Biochemist: The target is a bacterial DUF2993 domain-containing protein, possibly just one domain of it: MGFVKELKVGAVEAVFRNVELDFGLVVESFEIRGSGATVDLKSGGLQLPSPGHAKAVVTEGAIQALLTKQAPAQVRDFSVQISGGLIYVEAKAQVVVTIPVKAVCTIEIRDGKRLEVVLKQADVLGGAAKNLIESQLDKINPIFDVADLPIEVNLLSVEADGGRVVVLGDVVGVRR

The starting binder is a nanobody, numbered sequentially along its chain: EVQLVESGGGLVQAGGSLRLSCVASGIILSLQVMAWYRQPPGNERDWVATIALDFGLYADSVKGRFTVSRDNAKNTLYLQMNSLEPEDTATYYCWDEFNKIWGQGTLVTVSS

The predicted pose of the binder on its target:
């Protein structure tokens, strides 16, 4: 029918797997669920009269791969473990000798829009390593910003356990 | 030899409170990252709370209702559980992250 302008949809469910973001982080799964939607057939636009639900899952393997890809050559052998609300990162720094570096971090939501890695503890000789690690975190944070998505999302929660980070949010619309 | 022994579980009505204890031996508890996990009947073990250095972290489902703490003189980890709901029914386990050791568990049953 050439006269249909829009579709009214009772429910929307979408699951995306292995989503590679521009900076190299791979999201294992990204789910969107919504009730009620209008699809404009001319533009393909989607409107959600009520906020939908979004869920993203990132594995410790994906974080390890990202760190490995972006690290300077002197820092190698990354190991990432996610348990109990914490992210444990180990690596080896190769200067004159090989020095183990251990960091314990959280992932935190800022302003409902950004995910940041926050250093909680560094296990190296002396406190100077903490300041250096925090400087490196300033270069990579935020690790995710919802402004980079084609959809409007408010971040509600993040939980780090069981070898993965689970992020929940509300989908409030589609960006033009 | 590291041992963790939980206690304080029991039957409680919805809205009630319990305090769980985990007595550690063979370690200095204040030097560890310690956590509480729970396993609801027929389900997997879920993270509840972690205490590390000077801070506590909580699963979203228990934020504002549960408080993790420790008494270094008694080498004991605590979980204060307030405003209990039937969904909190589970066996609660103490966990030492660095030594990878579980306690035996203590059962909490919350009735409506």
């Amino acid at each position: 029918m050439g006269f249909v302008k829009e579709l009214k949809v009772g429910a929307v469910e979408a699951v995306f797997r292995n989503v590679e973001l521009d900076f190299g982080l791979v999201v294992e799964s990204f789910e969107i669920r919504g009730s009620g939607a209008t699809v404009d057939l001319k533009s393909g636009g989607l409107q959600l009269p009520s906020p939908g639900h979004a869920k993203a899952v990132v594995t410790e393997g994906a974080i390890q791969a990202l760190l490995t890809k972006q690290a300077p050559a002197q820092v190698r052998d990354f190991s990432v473990q996610i348990s109990g609300g914490l992210i444990y990162v180990e690596a080896k720094a190769q200067v004159v000798v090989t020095i183990p570096v251990k960091a314990v971090c959280t992932i935190e939501i800022r302003d409902g829009k950004r995910l940041e890695v926050v250093l909680k503890q560094a296990d190296v000789l002396g406190g100077a390593a903490k300041n250096l690690i925090e400087s490196q975190l300033d270069k990579i944070n935020p690790i995710f910003d919802v402004a980079d998505l084609p959809i409007e999302v408010n971040l509600l929660s993040v939980e780090a356990d069981g070898g993965r980070v689970v992020v929940l949010g509300d989908v409030v619309g589609v960006r033009r | 030899e590291v041992q963790l022994v939980e206690s304080g579980g029991g039957l409680v009505q919805a809205g009630g409170s319990l305090r769980l204890s985990c007595v550690a031996s063979g370690i200095i508890l204040s030097l560890q990252v310690m956590a509480w996990y729970r396993q609801p009947p027929g389900n997997e073990r879920d993270w509840v709370a972690t205490i590390a250095l000077d801070f506590g972290l909580y699963a979203d489902s228990v934020k504002g209702r549960f408080t993790v703490s420790r008494d270094n003189a008694k080498n004991t980890l605590y979980l204060q559980m307030n405003s209990l709901e039937p969904e909190d029914t589970a066996t609660y386990y103490c966990w030492d992250e660095f030594n990878k050791i579980w306690g035996q568990g203590t059962l909490v049953t919350v009735s409506s």

What is the site like?

Structural biologist: It is mostly strands, with the target's L86, Y88 and T106 beside loop residues G84 and G85, flanked by K120 and Q121 and by S157, E159 and D161. The nanobody engages it through framework residues Y37, W47 and D60, CDR2 residues T50, F55 and L57, and E97 in CDR3. All structures and binding changes here are computed predictions, not observations.

Biochemist: What does L31→D + F98→N do to the nanobody?

Structural biologist: It scores far below the start. L31, in CDR1, has no stable contact, and F98, in CDR3, only grazes the target's Y88, yet the variant has no reliable pose. Such sparse contacts don't explain the drop.

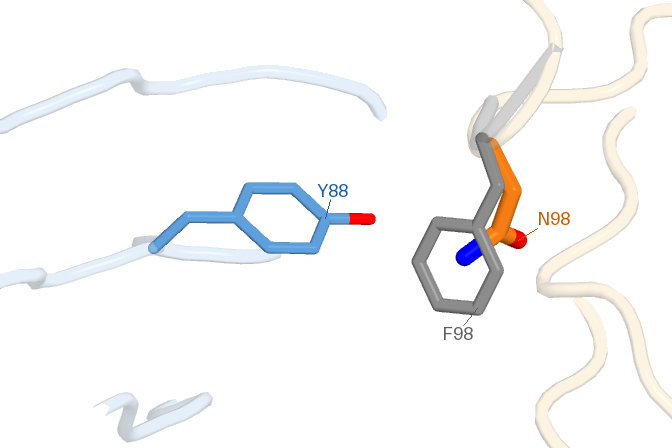
F98→N near the target's Y88, overlaid on the earlier pose, with the old side chain gray, the new one orange and target residues blue. In every panel, a dashed line is a polar contact in that particular model; only those that persist from model to model count as bonds in the text.

Biochemist: And A52→V, in CDR2?

Structural biologist: Predicted affinity is lower. Alanine makes no lasting contact, and valine just brushes the target's Q121. The binder's W47 gains a backbone hydrogen bond with target G84, but F55 leaves target L86 and E97 loses its bond to target S83. The extra bulk may disturb its neighbors.

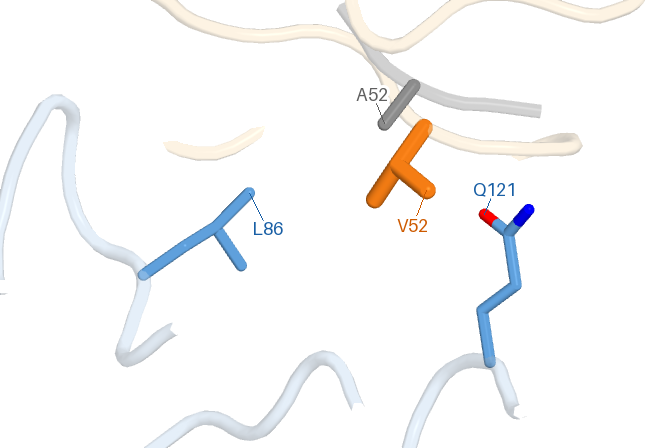
A52→V with the target's L86 and Q121.

Biochemist: What about F55→S + A59→S, both in CDR2?

Structural biologist: That comes out far behind in the prediction. F55 rests against the target's L86 and K120, while A59 skims its E159; after the mutations, no pose is dependable. Removing the ring may leave a hydrophobic gap, though the pair can't be separated here.

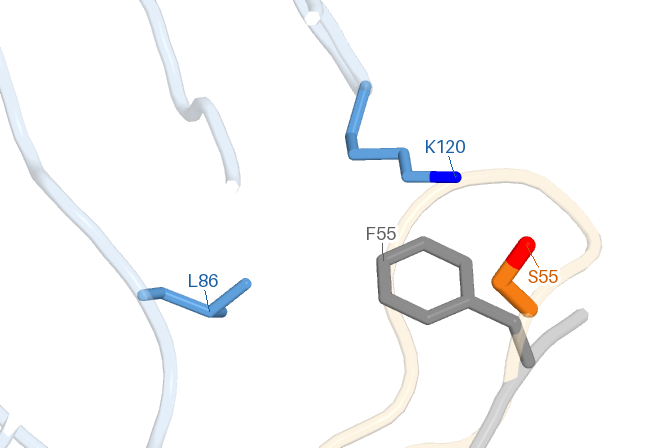
F55→S with the target's L86 and K120.

Biochemist: Suppose we take A52→V + F55→S.

Structural biologist: This scores above the start and becomes the current lead. V52 lightly touches the target's L86 and Q121, and S55 its K120. The binder's Y37 and E97 lose hydrogen bonds to target G84, D161 and S83, so those seem dispensable. Since valine alone does worse, the mutations probably cooperate: serine may make room, while valine partly replaces the ring beside L86.

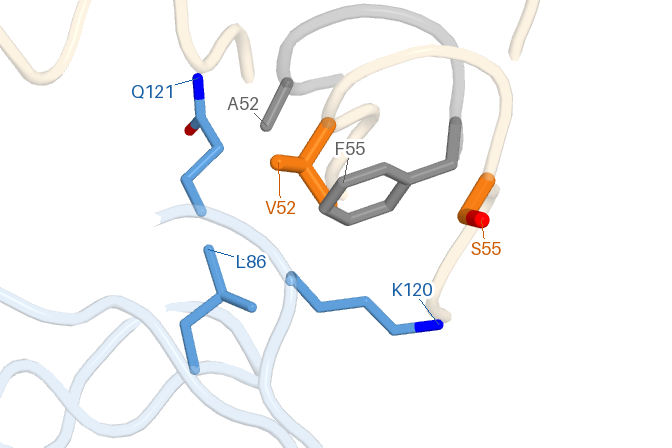
A52→V + F55→S with the target's L86, K120 and Q121.

Biochemist: How does L31→D fare on that lead?

Structural biologist: It is expected to be a stronger binder, and is carried forward. Where leucine makes no steady contact, aspartate grazes the target's Q121, too little to explain the gain. It does point suspicion at F98→N in the first step, although the background differs.

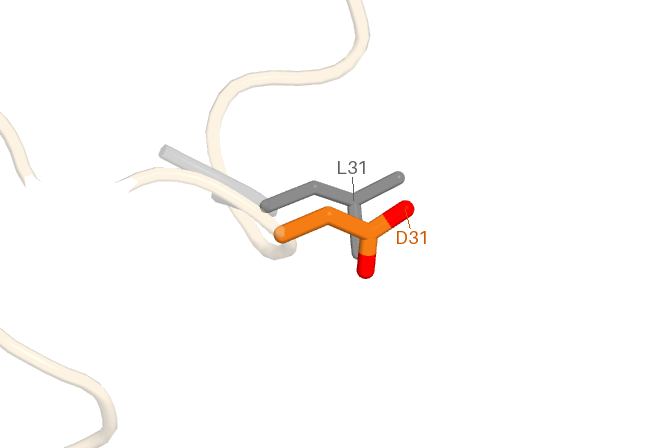
L31→D, with no target residue close enough to be drawn.

Biochemist: And A59→S alone?

Structural biologist: The score is about level, so the current lead stays. Either small side chain only skims the target's E159, and the hydroxyl adds no evident bond.

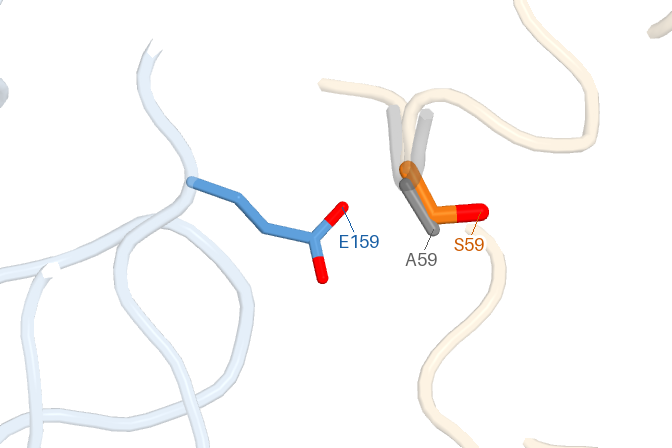
A59→S beside the target's E159.

Biochemist: What happens with L57→K + A59→S?

Structural biologist: Predicted affinity is far lower. The binder's L57 lies across the target's G85, L86 and T106, and the variant finds no convincing pose. With A59→S neutral alone, the likely cause is a charged side chain on a largely nonpolar patch.

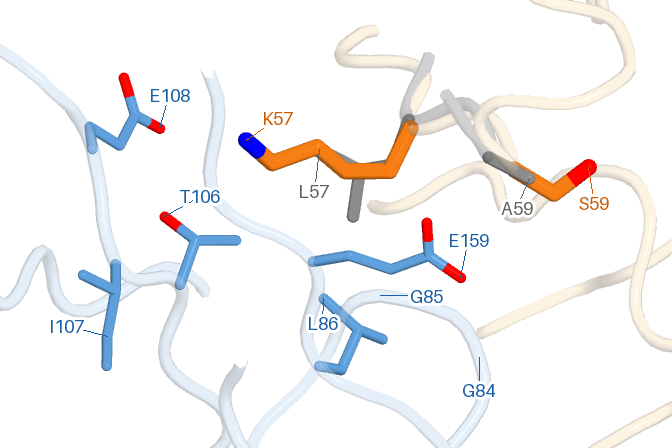
L57→K + A59→S with the target's G84, G85, L86, T106, I107, E108 and E159.

Biochemist: How about L57→T?

Structural biologist: It is far inferior by the score, and has no trustworthy pose either. Threonine is uncharged, but shorter and more polar than leucine, so it presumably cannot cover the target's G85, L86 and T106.

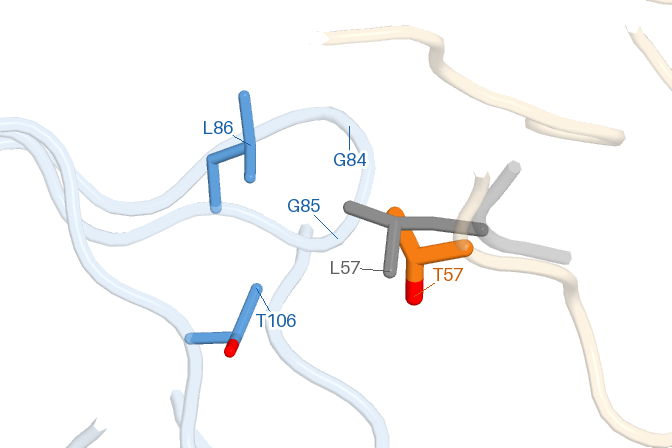
L57→T with the target's G84, G85, L86 and T106.

Biochemist: And L57→V + A59→W?

Structural biologist: It scores far below the current lead. Valine keeps the target's G85 but loses L86 and T106. Tryptophan presses against target E159, while the binder's W47 loses that contact and D60 loses its hydrogen bond to target S157. Valine's short reach, crowding by tryptophan, or both could be responsible.

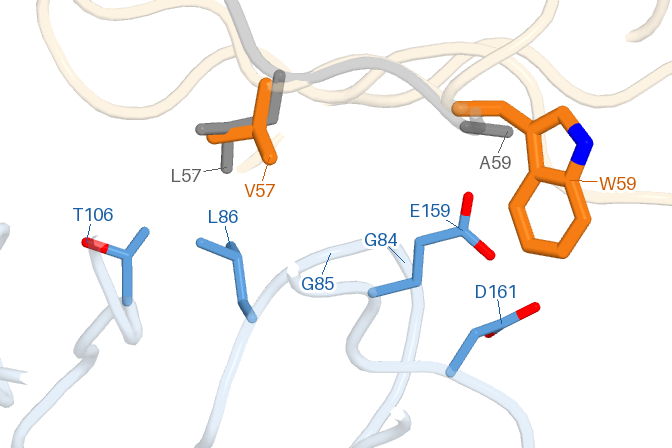
L57→V + A59→W with the target's G84, G85, L86, T106, E159 and D161.

Biochemist: What does T50→V + E97→D give?

Structural biologist: A variant expected to be a much weaker binder. T50 hydrogen-bonds to the target's G84 backbone and touches its L86, and E97 leans on its Y88; the variant cannot be placed with confidence. Valine lacks the hydroxyl for that bond and aspartate has less reach, so either could matter.

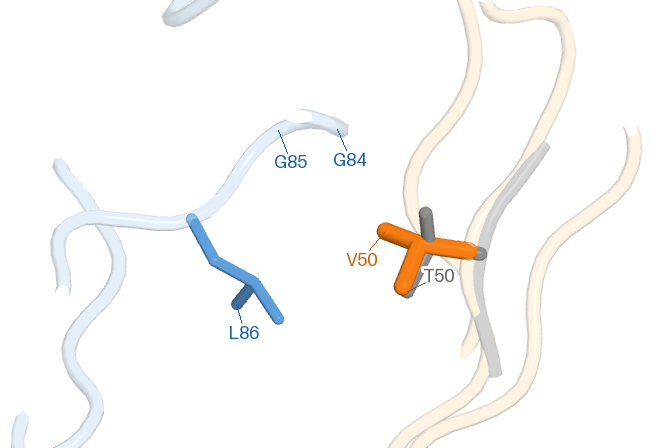
T50→V overlaid on the earlier pose, with the target's G84, G85 and L86.

Biochemist: Take V52→F + L53→I, in CDR2.

Structural biologist: That comes out behind in the prediction. In this lead, V52 sits against the target's K120 and Q121, and phenylalanine adds its L86 and V104. Isoleucine keeps leucine's contact with target Q121, and the binder's Y37 regains its bond to target D161. The added contacts don't account for a loss; strain from the ring or the branched isoleucine is possible.

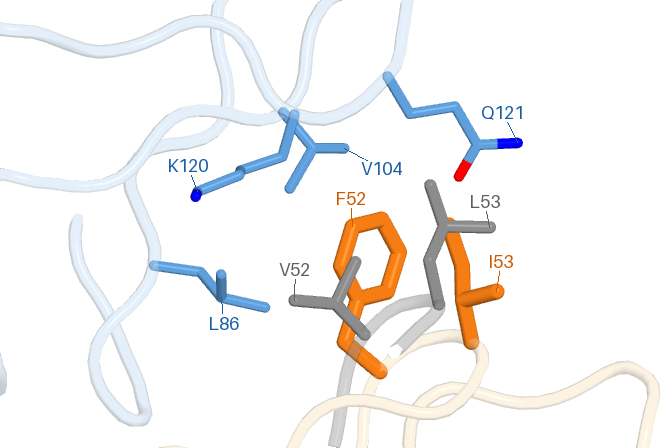
V52→F + L53→I with the target's L86, V104, K120 and Q121.

Biochemist: And L53→Q + Y58→G?

Structural biologist: It is superior by the score and becomes the current lead. Leucine's packing against the target's Q121 gives way to glutamine's light touch on K120 and Q121. Binder position 58 has no stable contact before or after. Glutamine may suit that polar edge, or glycine may let CDR2 settle differently; neither can be credited alone.

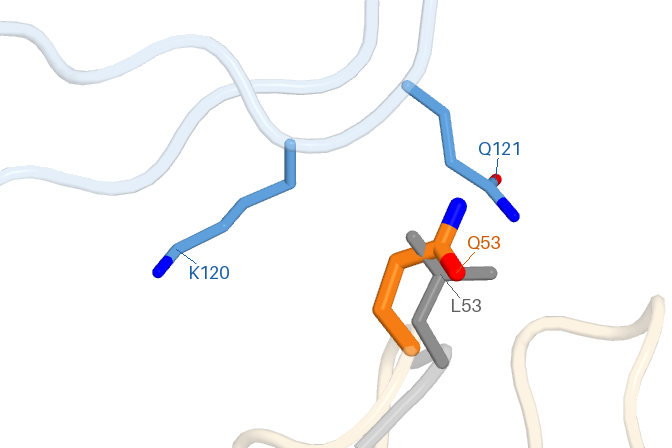
L53→Q with the target's K120 and Q121.

Biochemist: What does L57→K do by itself here?

Structural biologist: Predicted affinity falls far below the current lead's. Leucine's hold on the target's G85, L86 and T106 is replaced by no reliable pose. This isolates lysine, and supports the idea that the patch favors a nonpolar partner.

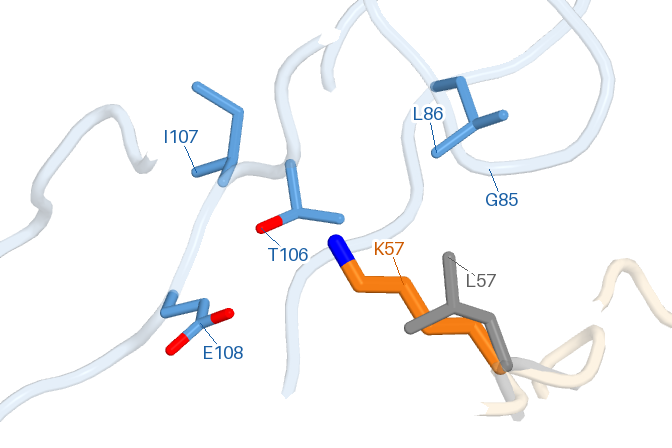
L57→K overlaid on the earlier pose, with the target's G85, L86, T106, I107 and E108.

Biochemist: And A59→S in this background?

Structural biologist: It roughly ties in the prediction and isn't kept. Serine, like alanine, still just brushes the target's E159.

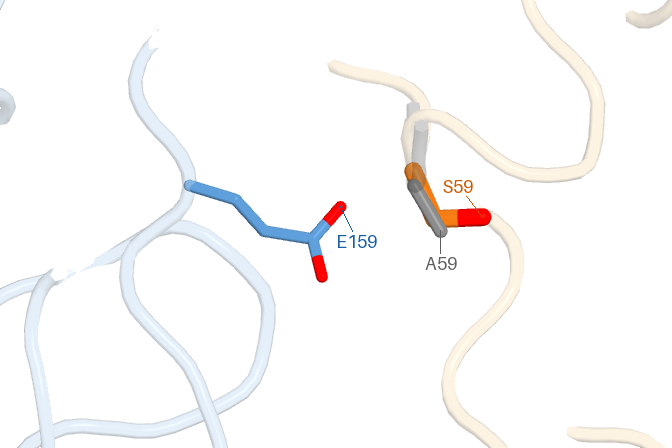
A59→S next to the target's E159.

Biochemist: What about I28→T, in CDR1?

Structural biologist: Predicted affinity is essentially unchanged, so the lead stands. Neither residue has a lasting target contact. The binder's D31 backbone gains a hydrogen bond to target Q121, without apparent benefit.

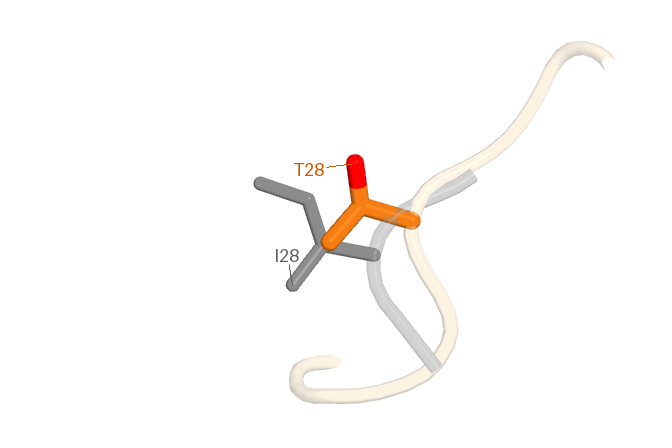
I28→T, with no target residue near enough to be drawn.

Biochemist: And L57→K + E97→S?

Structural biologist: It scores below the current lead. The pose shifts: lysine leaves the target's G85, L86 and T106 to hydrogen-bond with its V158 backbone, while serine both touches and bonds to its Y88. The binder's Q32 and V33 gain bonds to target Q121, and Y37 to target G84. But V52 loses target L86, and S55 and D60 lose bonds to target K120 and S157. E97→S seems to soften the cost of lysine, perhaps by supporting another arrangement, without making up for it.

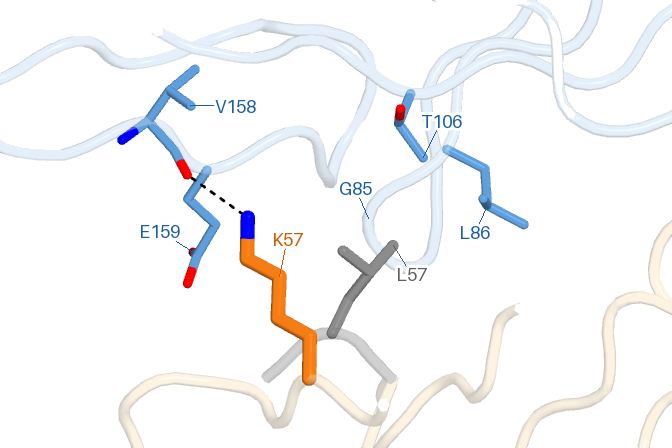
L57→K with the target's G85, L86, T106, V158 and E159.

Biochemist: Which design is best overall?

Structural biologist: The one carrying L31→D + A52→V + L53→Q + F55→S + Y58→G. It scores far above the start, and its interface is predicted with confidence.

Its sequence is: EVQLVESGGGLVQAGGSLRLSCVASGIILSDQVMAWYRQPPGNERDWVATIVQDSGLGADSVKGRFTVSRDNAKNTLYLQMNSLEPEDTATYYCWDEFNKIWGQGTLVTVSS

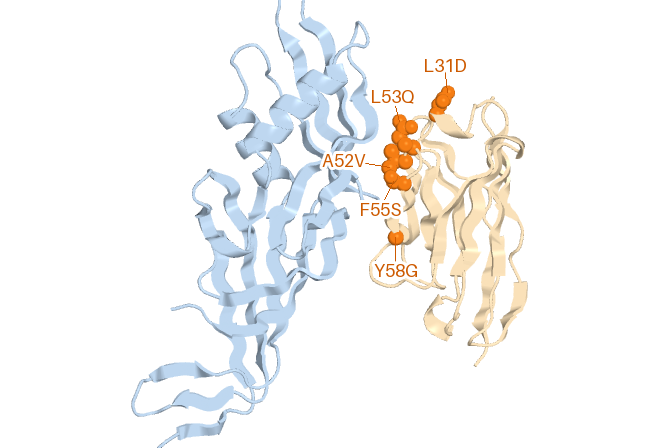
The final complex, target pale blue and binder pale orange, with side chains that differ from the start as orange spheres.

Biochemist: So what does this target want from a binder?

Structural biologist: The predictions favor hydrophobic cover for the target's G85, L86 and T106, best supplied here by leucine at binder position 57. The exposed backbone of target G84 takes hydrogen bonds from the binder's W47 and T50, with W47 also spanning target G85, E159 and D161. Valine at 52 and serine at 55 are favored together, one against target L86 and K120, the other bonding to K120. Aspartate is preferred to leucine at 31, and Q53 with G58 is favored as a pair.

At the edges, the binder's D60 bonds to target S157 and, through its backbone, to E159, despite the like charge. Its E97 rests on target Y88 and its F98 on target Q121. Small residues are tolerated at 59.

The predictions argue against charged or shorter side chains at 57, and against valine at 52 while F55 remains. Bulky rings at 52 or 59, removing the hydroxyl at 50, aspartate at 97 and asparagine at 98 are also suspect, though each appears only alongside another mutation.